An aspartate on a short helix marks this site on our target, urease. In the starting antibody Fv, an arginine, a lysine and an asparagine from the light chain all gather around it. Every structure you will meet is predicted, and every effect on binding is computed from those structures, never measured.

Here is the target: MLQLRPNCECCDRDLAPGSRDAMICTFECTFCADCADTRFQGACPNCGGELVRRPVRPASKLETYPASQERVRKPHPECAAA

And here is our starting design: VH: QVQLVQSGAEVKKPGSSVKVSCKASGGTDSSGRVSWVRQAPGQGLEWMGWIFPYNGVTNYAQKFQGRVIITADESSNTAYMELNSLKSEDTAVYYCAKSALEIDKKTKKKVAVDMDIWGQGTMVTVSS VL: DIVLTQTPLSLPVSLGDQASISCRSSQSLLSSNGTNRLHWYLQKPGQSPKLLIYKVSNRASGVPDRFSGSGSGTDFTLKISRVEAEDLGVYFCSQNLRGTPPTFGAGTKLELK

Modelled complex:
Amino acid sequence: MLQLRPNCECCDRDLAPGSRDAMICTFECTFCADCADTRFQGACPNCGGELVRRPVRPASKLETYPASQERVRKPHPECAAA
Amino acid sequence: QVQLVQSGAEVKKPGSSVKVSCKASGGTDSSGRVSWVRQAPGQGLEWMGWIFPYNGVTNYAQKFQGRVIITADESSNTAYMELNSLKSEDTAVYYCAKSALEIDKKTKKKVAVDMDIWGQGTMVTVSS
Amino acid sequence: DIVLTQTPLSLPVSLGDQASISCRSSQSLLSSNGTNRLHWYLQKPGQSPKLLIYKVSNRASGVPDRFSGSGSGTDFTLKISRVEAEDLGVYFCSQNLRGTPPTFGAGTKLELK
Repeated sequence: MLQLRPNCECCDRDLAPGSRDAMICTFECTFCADCADTRFQGACPNCGGELVRRPVRPASKLETYPASQERVRKPHPECAAA
Repeated sequence: QVQLVQSGAEVKKPGSSVKVSCKASGGTDSSGRVSWVRQAPGQGLEWMGWIFPYNGVTNYAQKFQGRVIITADESSNTAYMELNSLKSEDTAVYYCAKSALEIDKKTKKKVAVDMDIWGQGTMVTVSS
Repeated sequence: DIVLTQTPLSLPVSLGDQASISCRSSQSLLSSNGTNRLHWYLQKPGQSPKLLIYKVSNRASGVPDRFSGSGSGTDFTLKISRVEAEDLGVYFCSQNLRGTPPTFGAGTKLELK
């Protein structure tokens, strides 16, 4: 099941389950669209693969299948550069 | 300003391997991924792959998967590209290029731009 | 892979002319945050490529303001308002839209008449 992480791994910005600004890789590492563009130029620093827009889970499904509450943040050098 | 200095030209026999180095020096920003791009004589540019130097994560172009190995030694600020099983078609200039920070003139914020700074190139000639 | 088609392949000019180079992409280069990931490089004879313009219209550090870029989606243009001798060489467009390998156009040679 797709994990809906609550924050950008780079800047720690909140990414609600309904957000259209969340970007993910195939391993569900999660970044906001701005960091994905301006820090990583579309490549995930954890796997080297693509970052794509995270699908929004319909609100009616969130009650049974809630978003993750686990905040992940890593000290990627690209994140400190600005 | 960051500068990328590559190892010298090489002449290789078919079936052998080459390892090209790319050392980053100068400037205050050495973070960001390093790409390898080649240019055969009279031809355009061909991306081979990239590496994030601080964690060793790579992505290779499908054409080179299984023949290319890209590595980095963070302690020496040096990336390497090794190409195995060389053929005459691999005769080219090999460039390293890295992401660097540019300043957005409207917002005054720094943004990373891939393949911003390039090394001088390394000619690899594969002949019998 | 995304194909970039440049026109013309050769552009003869006199010094002081305006020059215009086109790059057409096989797919839209618009990313999900609203930016088009199309870039321009100049390769002078015997030199490595040098970044001129990133994300369509942003000049890289040290690039004179006679260089400008425009376009969106699939059609992009590089313009030089007054060609100088140091501008001669081969111009490449490139794309790095997320999820695809970076690719380059075949190049446009800017040369004296």

Numbering is sequential along each chain. I call the antibody's residues heavy or light; all others belong to the target.

We begin at that aspartate, Asp37, with light Asn33 to Ile. This CDR-L1 asparagine hydrogen-bonds to Asp37 and rests against Ala33. The candidate comes out behind in the prediction. Isoleucine keeps the packing but loses the bond, and a nonpolar side chain probably makes a poor neighbor for a carboxylate.

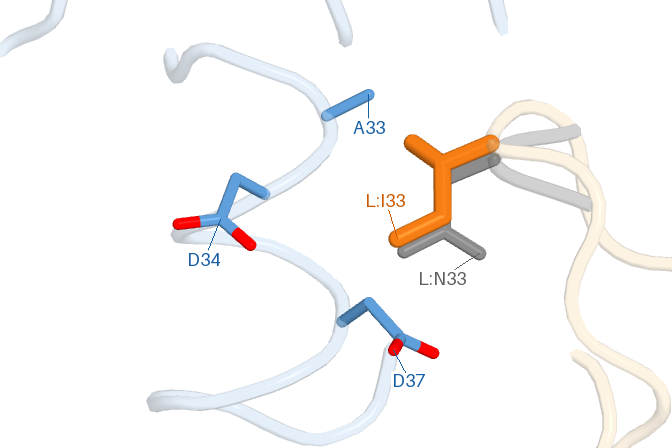
Light Asn33 to Ile near Ala33, Asp34 and Asp37, with the old side chain gray, the new one orange and the target blue. Dashes in these pictures mark polar contacts in a single prediction; only those that persist from model to model count as bonds in the text.

Now take heavy Tyr54 to His, heavy Asn55 to Leu and light Asn33 to Asp. The originals hydrogen-bond to His76 and Glu78, the Pro45 backbone, and Asp37, respectively. Predicted binding is greatly reduced, and no reliable pose emerges. Setting an acid beside Asp37 may contribute.

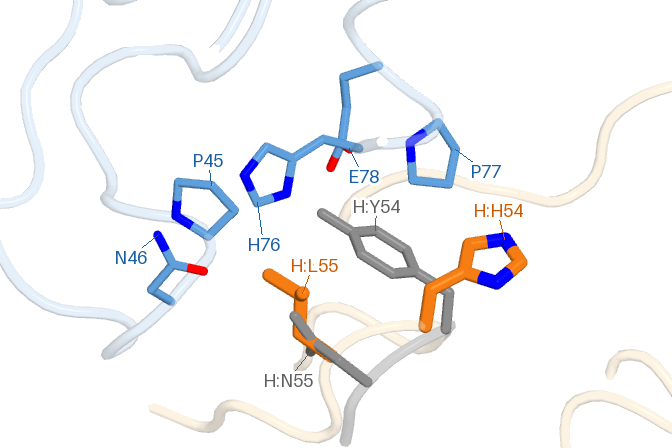
Heavy Tyr54 to His and heavy Asn55 to Leu, overlaid on the earlier pose near Pro45, His76 and Glu78.

Next, heavy Asn55 to Ser shortens the partner of Pro45, while heavy Ala112 to Gln enlarges a CDR-H3 residue that touches Arg39 and bonds through its backbone to Thr38 and Gln41. The pair lands far behind in the prediction. Its placement is too uncertain to tell us why.

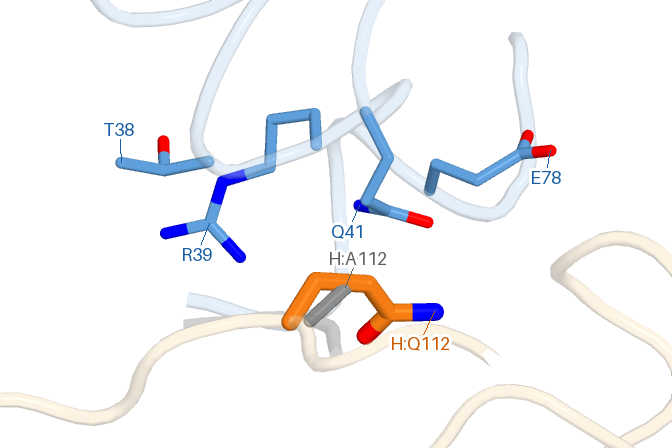
Heavy Ala112 to Gln, overlaid on the earlier pose near Thr38, Arg39 and Gln41.

What about light Ser31 to Thr, at a CDR-L1 position with no steady target contact? Predicted binding is improved, and this becomes the best design so far. Threonine makes no steady contact either, and heavy Tyr54 loses its bond to His76, so the contacts don't explain the gain.

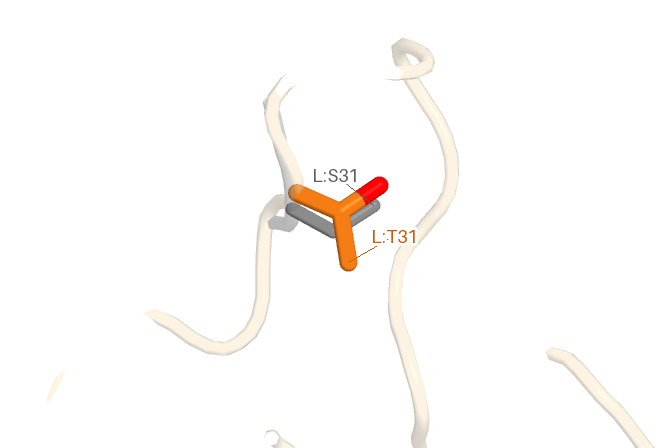
Light Ser31 to Thr, with no target residue close enough to draw.

On that background come heavy Arg33 to Leu and heavy Leu101 to Lys. The arginine, in CDR-H1, bonds to the Phe40 backbone; the leucine, in CDR-H3, leans on Ala81. Predicted binding is sharply reduced. The Phe40 bond disappears and the lysine sits near Arg39, suggesting a lost anchor, charge repulsion, or both.

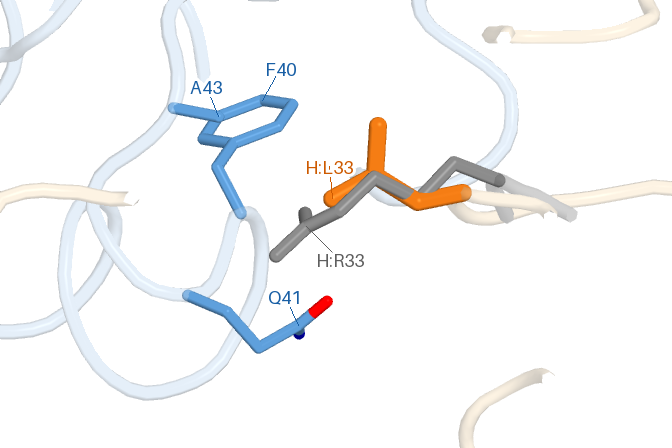
Heavy Arg33 to Leu near Phe40, Gln41 and Ala43.

Heavy Asn59 to Ala changes a CDR-H2 side chain that bonds to the backbone of Gly48. This candidate comes out far behind in the prediction, without a settled pose. Because the mutation stands alone, we can infer that the amide matters, probably through that bond.

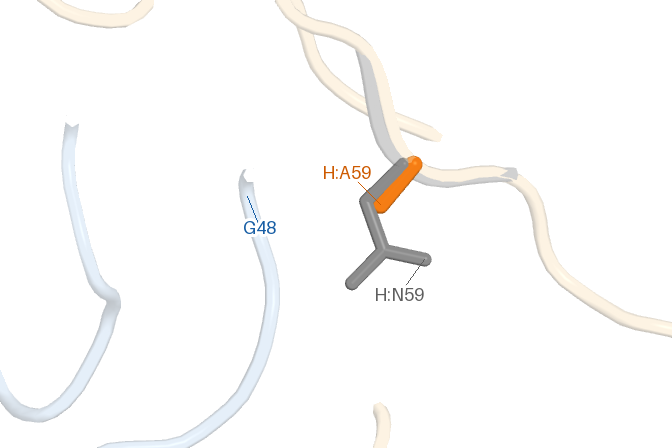
Heavy Asn59 to Ala, overlaid on the earlier pose near Gly48.

Consider heavy Asp29 to Val, heavy Asp114 to Thr and light Asn33 to Gln. The first position has no steady contact, the second touches Gln41, and the third bonds to Asp37. Predicted binding is essentially unchanged, and we keep none of them. Hydrogen bonds to Asp37 and Phe40 are lost, perhaps offset by one from the new threonine's backbone to Gln41.

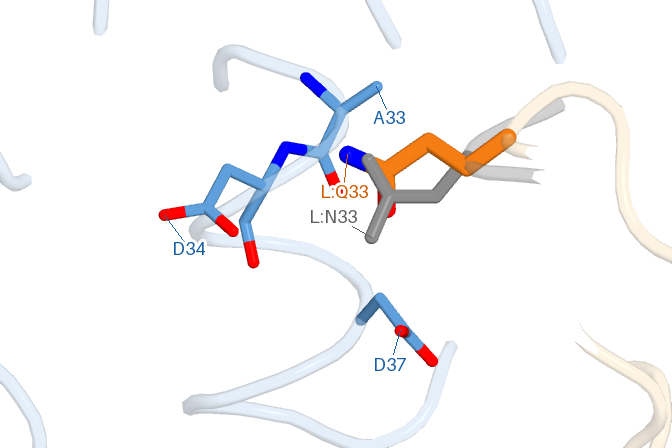
Light Asn33 to Gln near Ala33, Asp34 and Asp37.

Another candidate combines heavy Ser31 to Asn, heavy Arg33 to Gly and light Asn33 to Thr, at residues meeting Pro77, Phe40 and Asp37, respectively. The prediction puts it far behind and cannot place it confidently. Glycine has no side chain to reach Phe40 and may also loosen the loop.

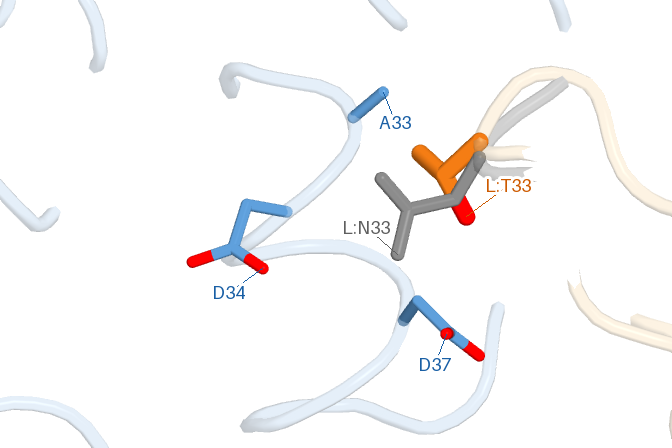
Light Asn33 to Thr, overlaid on the earlier pose near Ala33 and Asp37.

Here we have heavy Arg33 to Met, heavy Ala112 to Ser and light Ser32 to Glu. The arginine holds Phe40, the alanine lies along Thr38, Arg39 and Gln41, and the serine grazes Met23 and Arg53. Predicted binding is much reduced. Heavy Ser112 preserves the alanine's contacts, but methionine cannot donate the bond to Phe40, making it a plausible cause.

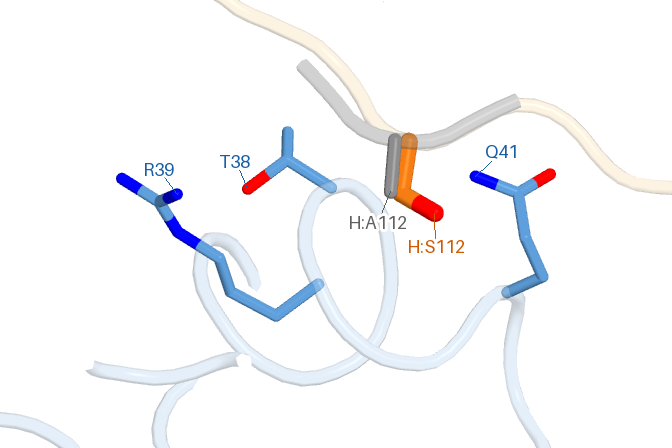
Heavy Ala112 to Ser near Thr38, Arg39 and Gln41.

We turn to heavy Gly32 to Asn, light Lys55 to Tyr and light Gly99 to Arg. Neither glycine steadily touches the target, while the CDR-L2 lysine forms a salt bridge with Asp37. The candidate falls far behind in the prediction, with no dependable pose. Losing either the lysine's charge or the glycines' flexibility could be responsible.

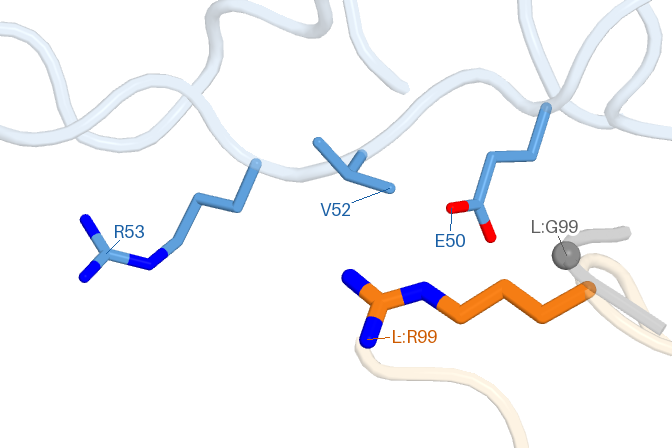
Light Gly99 to Arg near Glu50, Val52 and Arg53.

Now try heavy Lys109 to Thr, heavy Ala112 to Leu and light Ser32 to Val. The lysine has no steady partner, the alanine sits against Arg39, and the serine only brushes Met23 and Arg53. This comes out ahead in the prediction, and all three join the best design so far. Leucine retains the backbone bonds and reaches Glu78, valine settles against Met23 and Arg53, and the heavy Gly32 backbone gains a bond to Glu78. Fuller packing probably outweighs the lost bond between light Asn33 and Asp37, though we cannot credit any single mutation.

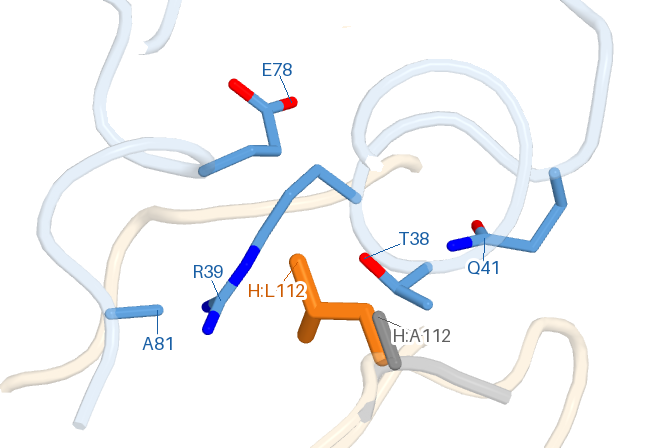
Heavy Ala112 to Leu near Thr38, Arg39, Gln41 and Glu78.

Next are heavy Ser30 to Ile, heavy Asp114 to Gly and light Arg98 to Ser. The first two skim Pro77 and Gln41, respectively; the CDR-L3 arginine makes a salt bridge with Glu50. We see a large reduction in predicted binding, and the pose is uncertain. Serine cannot replace that charge, and glycine may unsettle CDR-H3.

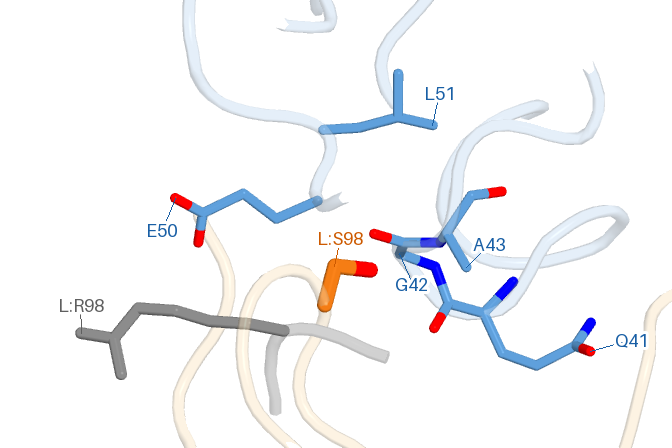
Light Arg98 to Ser, overlaid on the earlier pose near Gln41, Glu50 and Leu51.

Suppose we pair heavy Leu112 to Ile with heavy Asp114 to Leu. The existing leucine bonds through its backbone to Thr38 and Gln41, while the aspartate hardly reaches Gln41. The result is far behind in the prediction. Isoleucine still touches the target, but those bonds and the Glu78 contact vanish. Branching so near the backbone may shift the loop, although the other mutation could too.

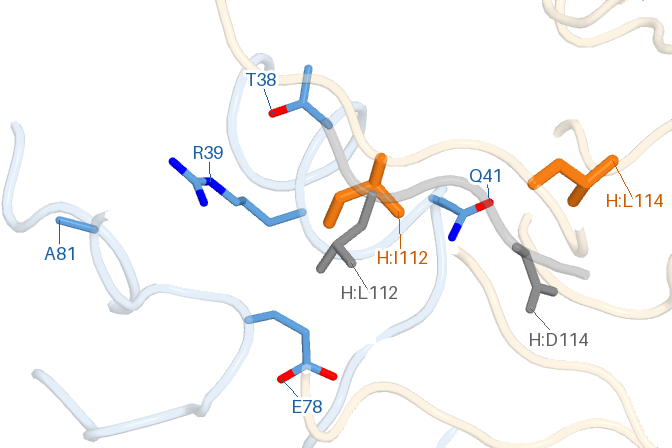
Heavy Leu112 to Ile and heavy Asp114 to Leu near Thr38, Arg39, Gln41 and Glu78.

Then come heavy Gly32 to Ile, light Thr35 to Phe and light Arg98 to Trp. The glycine bonds to Glu78, the threonine grazes Asp37, and the arginine pairs with Glu50. Predicted binding is reduced. Tryptophan spreads across a patch including Met23, Asp37 and Gln41, and bonds to the Gln41 backbone. That apparently fails to repay the lost Glu50 salt bridge and hydrogen bonds, including the one to Glu78.

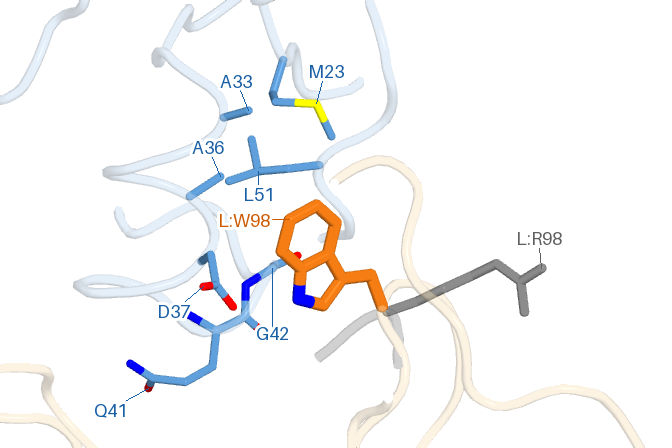
Light Arg98 to Trp near Met23, Asp37, Gln41 and Gly42.

Heavy Thr58 to Ala and heavy Asp114 to Asn alter residues on the fringe, one near Cys47 and Gly48, the other near Gln41. In the prediction, this candidate comes out far behind. Little changes locally, but CDR-H3 loses its contacts with Ala81 and Ala82 while gaining others with Gln41, so the effect may be indirect, through loop shape.

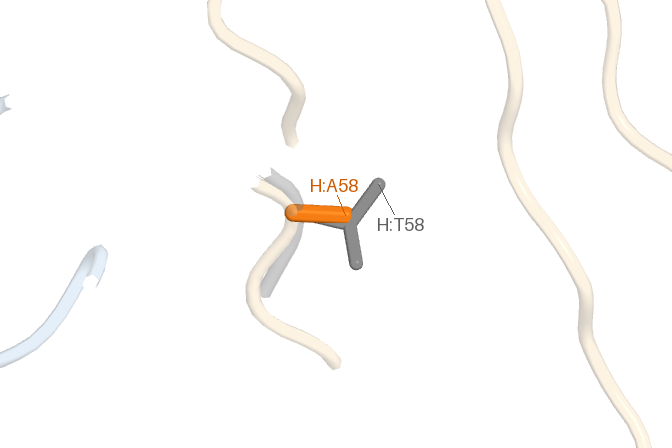
Heavy Thr58 to Ala, with no target residue close enough to draw.

Now look at heavy Ser31 to Ala with heavy Phe52 to Arg. The serine touches Pro77 and Glu78; the CDR-H2 phenylalanine lies against Cys44, Pro45 and Glu78. Predicted binding is improved, and both are carried forward. Alanine keeps the serine's contacts, while arginine forms a salt bridge with Glu78 and hydrogen-bonds to His76 and the Pro45 backbone. Heavy Tyr54 switches its bond from Glu78 to the Pro75 backbone. This polar network is a likely reason, though neither mutation is tested alone.

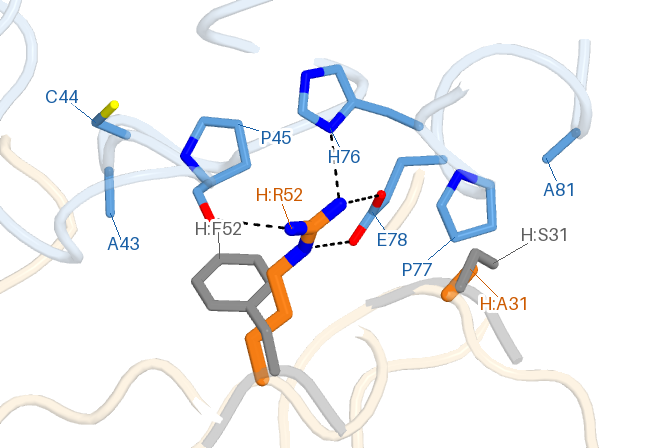
Heavy Phe52 to Arg and heavy Ser31 to Ala near Pro45, His76, Pro77 and Glu78.

Light Arg37 to Trp changes a CDR-L1 residue that forms a salt bridge with Asp37, bonds to its backbone and touches Gln41. Predicted binding is greatly reduced. The ring lies against both residues without those polar links, and heavy-chain bonds to Arg39, Phe40 and Pro75 go too. Bulk seems no substitute for charge here.

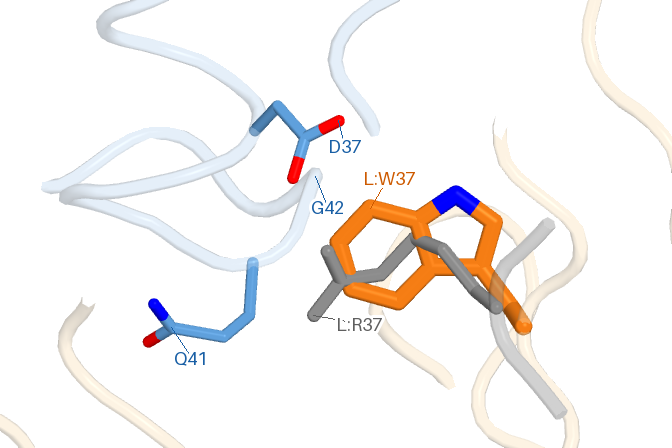
Light Arg37 to Trp near Asp37, Gln41 and Gly42.

Our overall best therefore carries heavy Ser31 to Ala, heavy Phe52 to Arg, heavy Lys109 to Thr, heavy Ala112 to Leu, light Ser31 to Thr and light Ser32 to Val. It comes out far ahead of the start in the prediction, with a confidently modeled interface.

Here is its sequence: VH: QVQLVQSGAEVKKPGSSVKVSCKASGGTDSAGRVSWVRQAPGQGLEWMGWIRPYNGVTNYAQKFQGRVIITADESSNTAYMELNSLKSEDTAVYYCAKSALEIDKKTKTKVLVDMDIWGQGTMVTVSS VL: DIVLTQTPLSLPVSLGDQASISCRSSQSLLTVNGTNRLHWYLQKPGQSPKLLIYKVSNRASGVPDRFSGSGSGTDFTLKISRVEAEDLGVYFCSQNLRGTPPTFGAGTKLELK

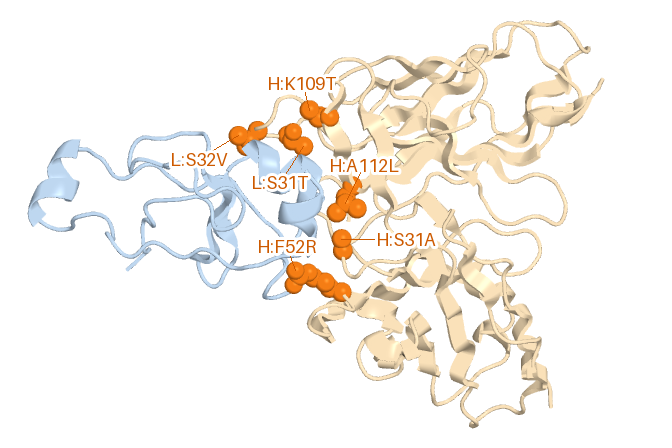
The whole final complex, with the target pale blue, the antibody pale orange and the side chains that differ from the start as orange spheres.

So what does this target want? The predictions favor positive charge facing its acids: light Arg37 and light Lys55 at Asp37, light Arg98 at Glu50, and heavy Arg52 at Glu78. They favor hydrogen-bond donors for its exposed backbone, with heavy Arg33 at Phe40, heavy Asn55 at Pro45 and heavy Asn59 at Gly48. For packing, they favor a small hydrophobic residue at light 32, and at heavy 112 a leucine that leaves the backbone bonds to Thr38 and Gln41 intact.

Much of this rests on grouped mutations, so the clearest advice is to keep light Arg37, heavy Asn59 and a polar, uncharged residue at light 33. The predictions also argue against putting like charge near Asp37 or Arg39, trading salt bridges for aromatic bulk, and assuming that a residue with little contact is free to change.